A nanobody against the Hsp90 activator of Acidomonas methanolica

The nanobody covers a largely hydrophobic surface of the Hsp90 activator from Acidomonas methanolica, formed by helices, strands and the loops between them. Aromatic side chains are plentiful here, with polar groups toward the edges. All structures and binding changes described below are computed predictions, not laboratory observations.

Target sequence: MHERSATILIKAPHTVVWDALTSPSQIERYFFGTKLTTDWLIDSPMTFRGDYQGKTYEDRGTVLTFDPPTGLSYSYWSSFSGTEDLPATRLIIRYVLERFLHELNR

Starting nanobody sequence: QVQLVESGGGLVQPGGSLRLSCAASGFIFFFALMNWYRQVPGQGLEWVTSIPMFRPPTYADSVKGRFTVSRDNPKSTVSLQMNSLKPEDTGVYYCMAESKFLEPTKHWGQGTQVTVSS

Folding the sequences together gives this model.
């Protein structure tokens, strides 16, 4: 397993960022037309469907953590990976949103 | 701040190979469509290849079968393997990242020179 994390500063309200990360319509807009289906319940399946180069695809995930509006994680398997969908072949994707409070505004 | 830094350009003879690299930082690489463009002398900016997350890449007809793009998501890098190079491949090669996450953005690298000459 290969792990990597990155931190970036986003100049937007955390609720706007949370909506972009969790809303199927937002994901379809920015993630190459991918249609997400999920209820965001822990351990429930996620499907990521679309059409690429004339062929339909379905990638799969499972909700692992969901703590609105600050954190979520899920597993992800891509049908383009060339692997079987097994726990060992899935990626784990985690987002943590932290707000910066400016002391001068107190 | 967003940074895209290309490397690996140089002088090579026709039929030779080069491998370009683009190191990315300052944005969510996972959501970006990564692209290579080139500025060929006497021509405008030309799209070469695109690679989305989790999907096979696409290529301009002029480079299909000779060029291979890949992305290493943990390292936030994109590579372009260029084989069977021709004089008409000479130009400045730019890495470009585009994303529609939140606001639409495009970010360009500074470019790396590829010269194919005998």
């Amino acid at each position: 397993m290969h792990e990597r994390s990155a931190t970036i500063l986003i100049k937007a309200p955390h609720t706007v960022v949370w909506d972009a990360l969790t809303s199927p319509s937002q994901i379809e807009r920015y993630f190459f037309g991918t249609k997400l289906t999920t209820d965001w319940l822990i351990d429930s399946p996620m499907t990521f469907r679309g059409d690429y180069q004339g062929k339909t695809y379905e990638d799969r995930g499972t909700v692992l953590t969901f703590d609105p509006p600050t954190g979520l994680s899920y597993s992800y398997w891509s049908s383009f990976s060339g692997t079987e969908d097994l726990p060992a072949t899935r990626l784990i994707i985690r987002y943590v949103l932290e707000r910066f409070l400016h002391e001068l505004n107190r | 701040q967003v940074q895209l830094v290309e490397s690996g350009g140089g002088l090579v003879q026709p039929g030779g190979s080069l491998r370009l690299s683009c190191a990315a930082s300052g944005f969510i690489f996972f959501f970006a469509l990564m692209n290579w463009y080139r500025q060929v002398p006497g021509q405008g900016l030309e799209w070469v290849t695109s690679i989305p997350m989790f999907r096979p890449p696409t290529y301009a007809d002029s480079v299909k079968g000779r060029f291979t793009v890949s992305r290493d998501n943990p390292k936030s890098t994109v590579s372009l393997q260029m084989n069977s190079l021709k004089p008409e491949d000479t130009g400045v090669y730019y890495c470009m990242a585009e994303s529609k996450f939140l606001e639409p953005t495009k970010h360009w690298g500074q470019g790396t020179q590829v010269t194919v000459s005998s």

Residues are numbered sequentially along each chain, without an antibody numbering scheme. The binder's CDR1 lies against target Ile8, Ile93 and a patch around Tyr30, Phe31 and Phe32. CDR2 extends toward target Tyr52, Tyr57 and Phe80, while CDR3 meets the helical residues Val17, Ala20, Leu21, Arg29 and Tyr30. Each variant is made from the incumbent, the best design so far, and compared with it.

We begin with Arg55→Phe in CDR2. The arginine hydrogen-bonds to target Thr34 and Tyr57, forms a salt bridge with Asp59, and lies against Tyr52, Tyr57 and Phe80. The variant's predicted hold on the target is looser than the incumbent's. Phenylalanine keeps those aromatic neighbors and adds target Phe31 and Phe32, but the polar bonds vanish, and binder Phe31 loses touch with target Phe31. The added packing apparently cannot replace what the charged group supplies.

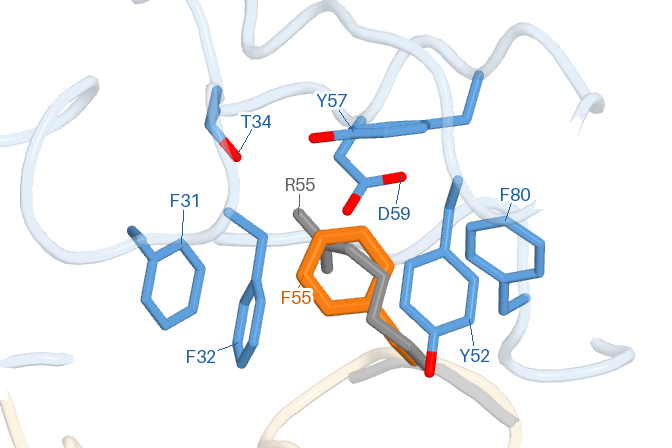
Arg55→Phe among target Thr34, Tyr52, Tyr57, Asp59 and Phe80, with the old side chain gray, the new one orange and target residues blue. Here and below, any dashes link polar atoms that lie close in one sampled model; the text counts only contacts that most of the models share.

Phe27→Glu changes a CDR1 residue that only grazes target Ile8. In the model, the complex seems more loosely bound. Glutamate sits more fully against Ile8, and CDR2 picks up contacts with target Gln53, Tyr76 and Ile93, but binder Phe30 loses target Phe31 and Ile93. A charge beside a hydrophobic residue, together with a displaced CDR1, may outweigh the gains.

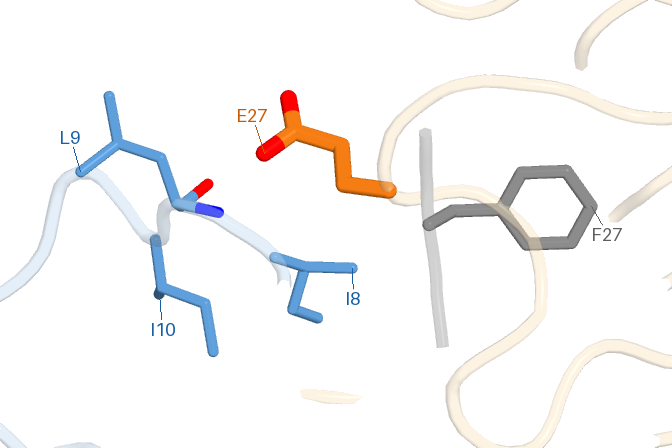
Phe27→Glu beside target Ile8, Leu9 and Ile10.

Met53→Pro replaces a CDR2 residue resting on target Phe31. Predicted binding is stronger than the incumbent's. Proline touches both Phe31 and Phe32 of the target, and its ring restricts the backbone, which may help hold the loop in its bound shape. This variant becomes the incumbent.

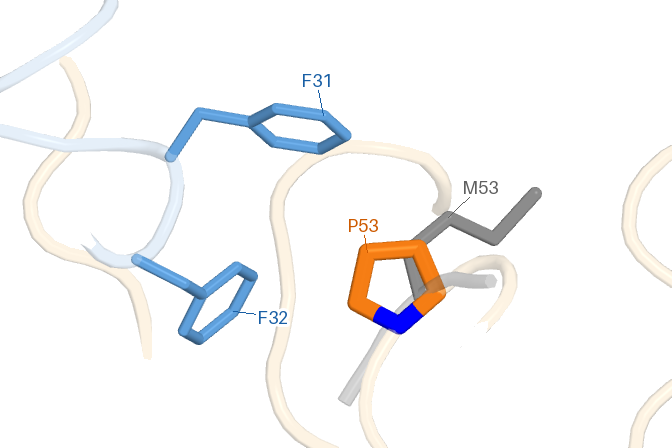
Met53→Pro next to target Phe31 and Phe32.

Arg55→Asn puts a short, neutral amide in place of the arginine bonded to target Thr34, Tyr57 and Asp59. The variant is expected to fall far short of the incumbent in binding. Asparagine touches only target Tyr52, and binder Phe54 loses target Leu91. It seems too short either to reach the polar partners or to fill the space among the rings.

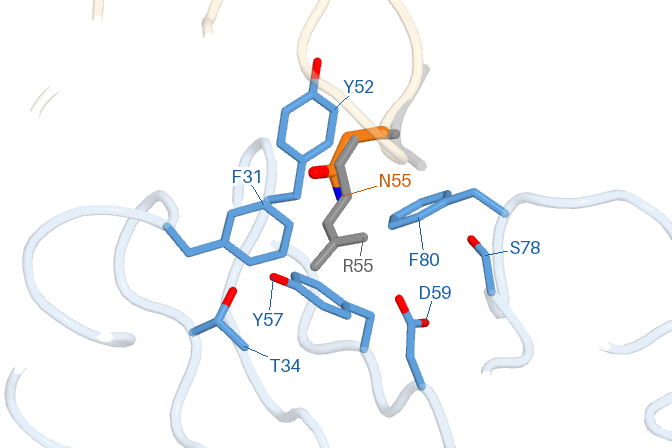
Arg55→Asn with target Thr34, Tyr52, Tyr57, Asp59 and Phe80.

In CDR3, Phe101→Arg replaces a ring nestled against target Ala20, Leu21 and Tyr30. Predicted affinity is greatly diminished. The variant cannot be placed on the target with confidence, so its contacts are unknown. A plausible cause is the cost of putting a charge into a hydrophobic site, close to the target's own Arg29.

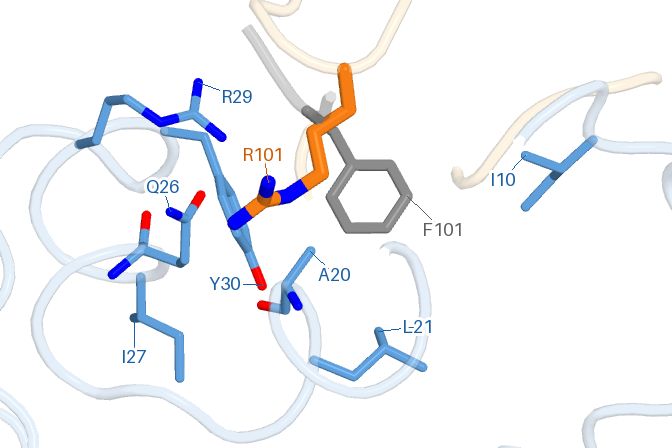
Phe101→Arg, with the variant laid onto the earlier design's pose near target Ala20, Leu21, Arg29 and Tyr30.

Ala32→Met enlarges a CDR1 residue that just brushes target Phe32. The modelled interaction loses strength against the incumbent. Methionine makes the same marginal contact, so the contacts do not explain the loss. The extra bulk may crowd the binder's own loops.

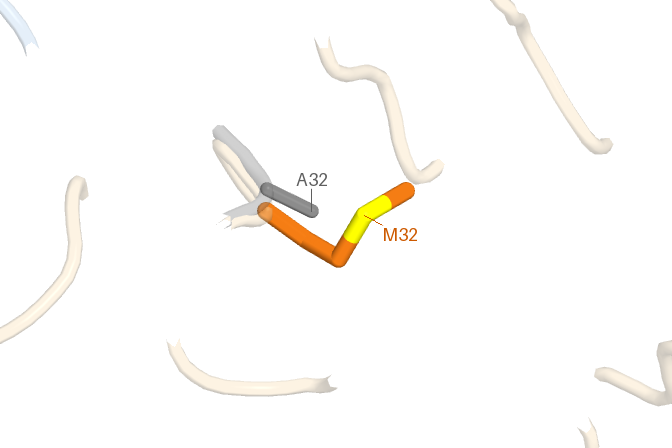
Ala32→Met, with no target residue close enough to be drawn.

Next door, Leu33→Met changes a side chain that leans on target Phe32. The predicted hold is neither firmer nor looser than the incumbent's. Methionine meets the same ring and, being flexible and similar in size, can probably occupy much the same space. The incumbent keeps leucine.

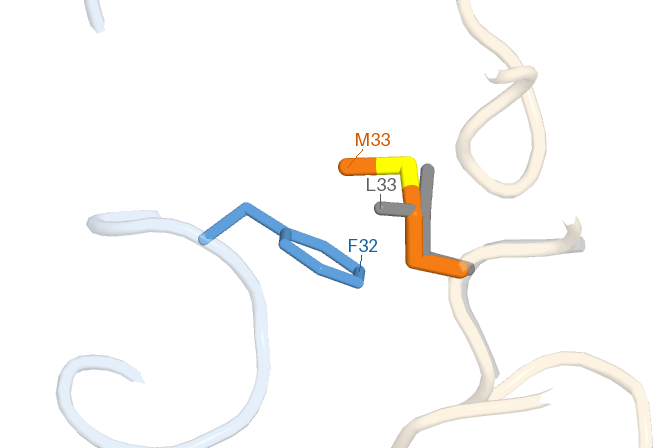
Leu33→Met against target Phe32.

Phe30→Leu alters a CDR1 residue that, in the incumbent, rests on target Ile93. The modelled complex seems more tightly bound. Leucine keeps that contact and adds none, so the reason is not evident, though a smaller aliphatic side chain may settle more easily against the strand. The incumbent now carries both Leu30 and Pro53.

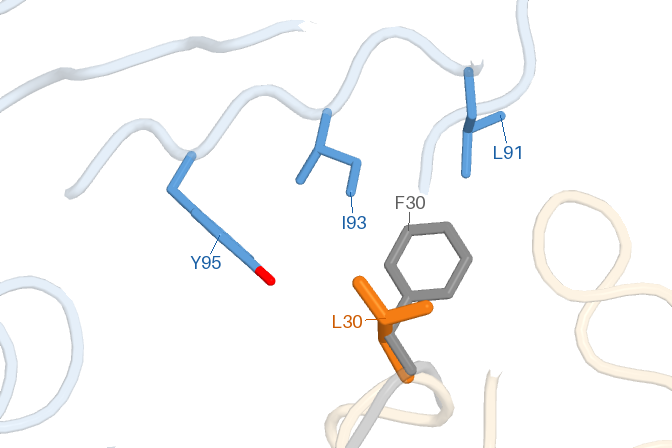
Phe30→Leu beside target Leu91, Ile93 and Tyr95.

Arg55→Pro substitutes a compact ring for the long side chain that reaches target Thr34, Tyr57 and Asp59. Predicted binding is much weaker than the incumbent's. Proline touches only target Phe80. Binder Phe54 also loses its backbone hydrogen bond to target Ser78 and its contact with Leu91, while binder Leu30 leaves target Ile93. Besides removing the polar bonds, proline probably distorts the loop at this position.

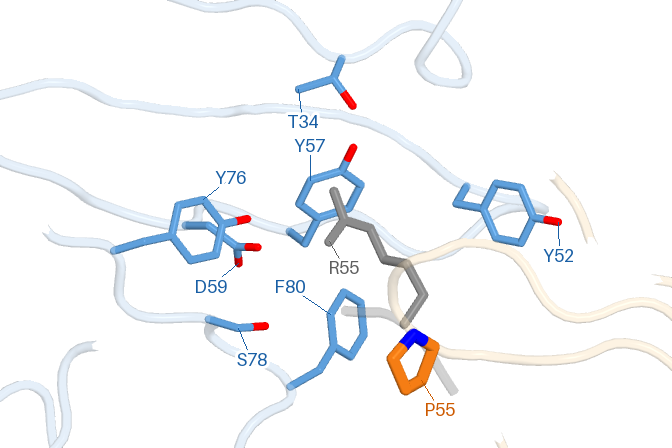
Arg55→Pro with target Thr34, Tyr52, Tyr57, Asp59, Ser78 and Phe80.

Leu33→Val shortens the binder side chain lying on target Phe32. The variant is expected to bind less well than the incumbent. Valine still reaches Phe32, but binder Phe31 loses target Tyr95. Valine branches at the β-carbon, right beside the backbone, and this may nudge CDR1 out of position.

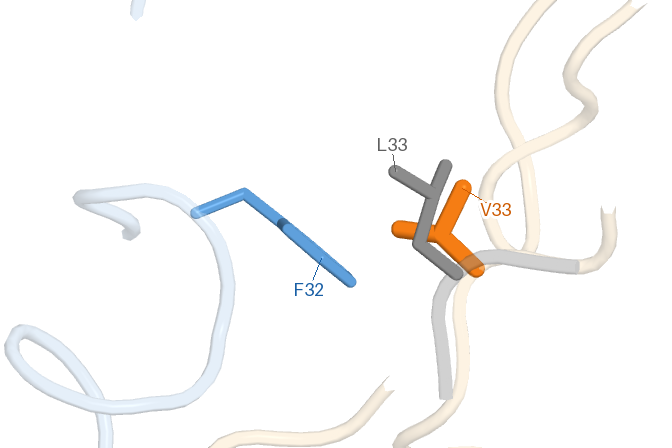
Leu33→Val against target Phe32.

Arg55→Phe returns, now alongside Leu30 and Pro53, with the arginine still bonded to target Thr34, Tyr57 and Asp59. Predicted affinity is diminished relative to the incumbent. The ring contacts target Phe32, Tyr52, Tyr57 and Phe80 but makes none of the polar bonds. It costs less than asparagine or proline, which suggests that both bulk and polar bonding matter here. Arginine offers both, with a long stem and flat, charged head.

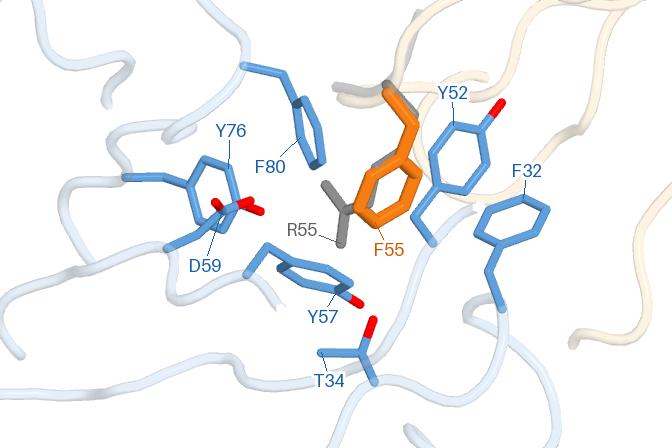
Arg55→Phe among target Phe32, Thr34, Tyr52, Tyr57, Asp59 and Phe80.

Pro53→Met restores the starting residue where proline touches target Phe31 and Phe32. The computed interaction loses strength against the incumbent. Methionine reaches only Phe31, and although binder Pro52 picks up target Phe32, the salt bridge from binder Arg55 to target Asp59 disappears. This supports the idea that Pro53 helps position the rest of CDR2.

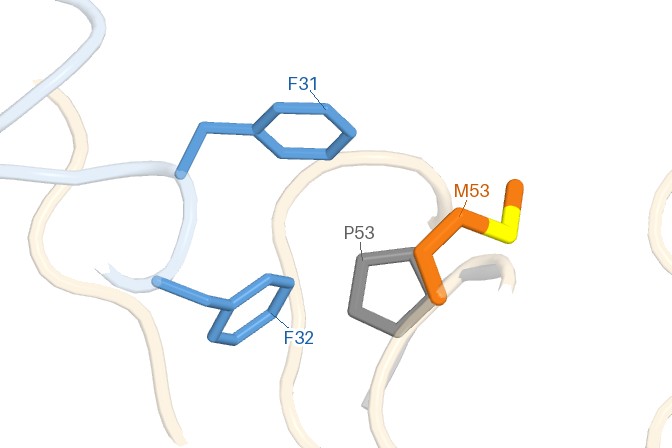
Pro53→Met next to target Phe31 and Phe32.

Pro53→Leu tries a branched side chain at the same spot against target Phe31 and Phe32. The predicted hold is looser than the incumbent's. Leucine touches only Phe31, with binder Pro52 again taking over Phe32. In CDR1, Leu30 loses target Ile93 and binder Phe31 loses target Phe31. Hydrophobicity alone seems insufficient, and proline's compact, rigid shape is the likelier advantage.

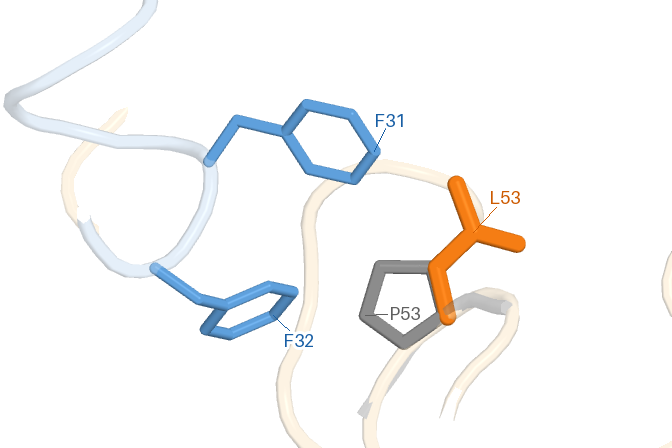
Pro53→Leu next to target Phe31 and Phe32.

Leu33→Ile swaps the binder residue on target Phe32 for its isomer. The modelled complex seems more loosely bound. The Phe32 contact survives, so the contacts offer no explanation, but the series does suggest one. Valine and isoleucine both branch at the β-carbon, whereas leucine and methionine do not.

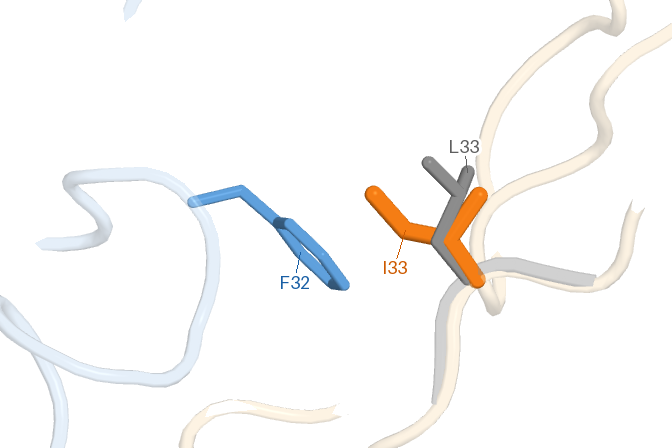
Leu33→Ile against target Phe32.

Leu102→Tyr changes the CDR3 residue that sits on target Val17. Predicted binding is far weaker than the incumbent's. Tyrosine lies against target Ala12 and Val16 instead, and over in CDR2 the salt bridge between Arg55 and target Asp59 is lost. The larger ring may not fit leucine's place on the helix, shifting the binder as a whole.

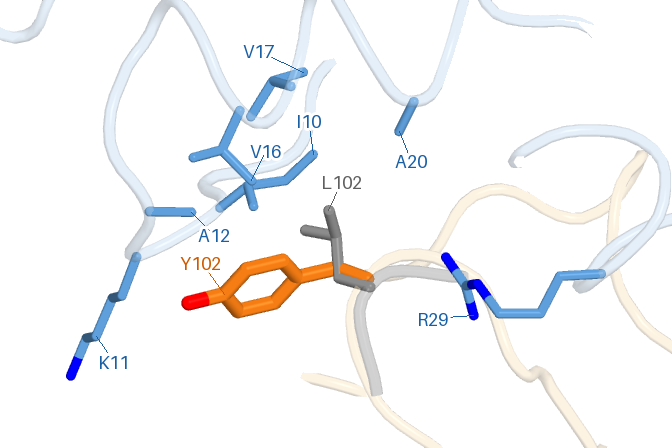
Leu102→Tyr near target Ala12, Val16, Val17 and Ala20.

Ala32→Ser adds a hydroxyl to the binder residue at the fringe of target Phe32. The variant is expected to equal the incumbent in binding. Serine likewise only skims that ring. Taken with the methionine result, this suggests that small size matters more here than polarity. Alanine stays.

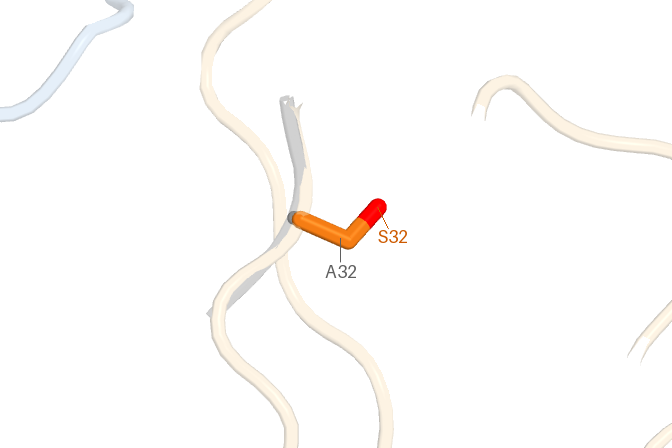
Ala32→Ser, with no target residue near enough to be shown.

Leu102→Pro again replaces the binder side chain resting on target Val17. Predicted affinity drops sharply from the incumbent's. Proline makes only glancing contact with target Ile10 and Arg29, although binder Phe101 gains Ile10. Both proline and tyrosine give up Val17, so this site appears to need leucine's reach and shape. Proline may also strain the CDR3 backbone.

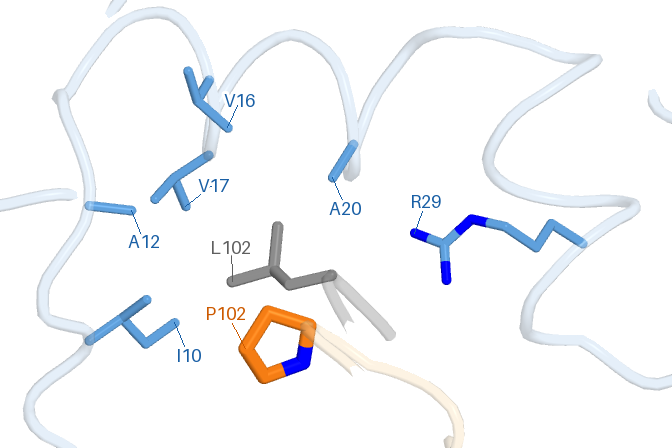
Leu102→Pro near target Ile10, Val17 and Arg29.

Phe54→Tyr modifies a CDR2 residue that lies against target Phe31, Tyr76, Ser78 and Leu91 and hydrogen-bonds to Ser78 through its backbone. The modelled interaction keeps the strength of the incumbent. Tyrosine preserves all these contacts, and its hydroxyl seems to be accommodated without finding a partner on the target. Phenylalanine is retained.

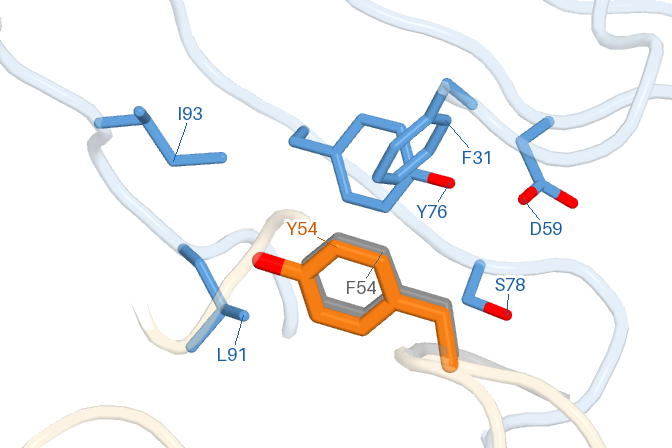
Phe54→Tyr among target Phe31, Tyr76, Ser78 and Leu91.

The best design overall carries Phe30→Leu and Met53→Pro. It is predicted to bind far better than the starting nanobody, and its interface is modelled with confidence.

Final nanobody sequence: QVQLVESGGGLVQPGGSLRLSCAASGFIFLFALMNWYRQVPGQGLEWVTSIPPFRPPTYADSVKGRFTVSRDNPKSTVSLQMNSLKPEDTGVYYCMAESKFLEPTKHWGQGTQVTVSS

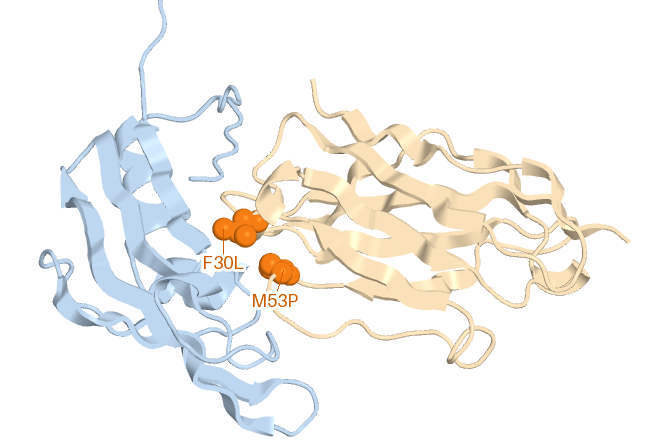
The whole final complex, with the target pale blue, the binder pale orange and the side chains that differ from the start as orange spheres.

For this target, the predictions favor well-fitted hydrophobic side chains around a charged anchor. That anchor is binder Arg55, lying among target Tyr52, Tyr57 and Phe80 while bonding to Thr34, Tyr57 and Asp59. Beside it, they favor proline at binder position 53 and accept either phenylalanine or tyrosine at 54. In CDR3, they favor Phe101 against target Ala20, Leu21 and Tyr30, and Leu102 on target Val17. In CDR1, they favor leucine at 30, a small residue at 32, and leucine or methionine at 33.

Other contacts are modelled but untested by mutation. Binder Phe31 lies against target Leu21, Tyr30, Phe31 and Tyr95, binder Ile28 meets target Ile8, and the backbones of binder Pro56 and Lys100 hydrogen-bond to target Tyr52 and Arg29, respectively. In the framework, Pro74 touches target Arg4, and Lys75 brings a potentially repulsive positive charge close to it.

The predictions argue most strongly against shortening binder Arg55, putting arginine at 101, or placing tyrosine or proline at 102. They also disfavor phenylalanine at 55, glutamate at 27, bulk at 32, β-branching at 33, and methionine or leucine in place of Pro53.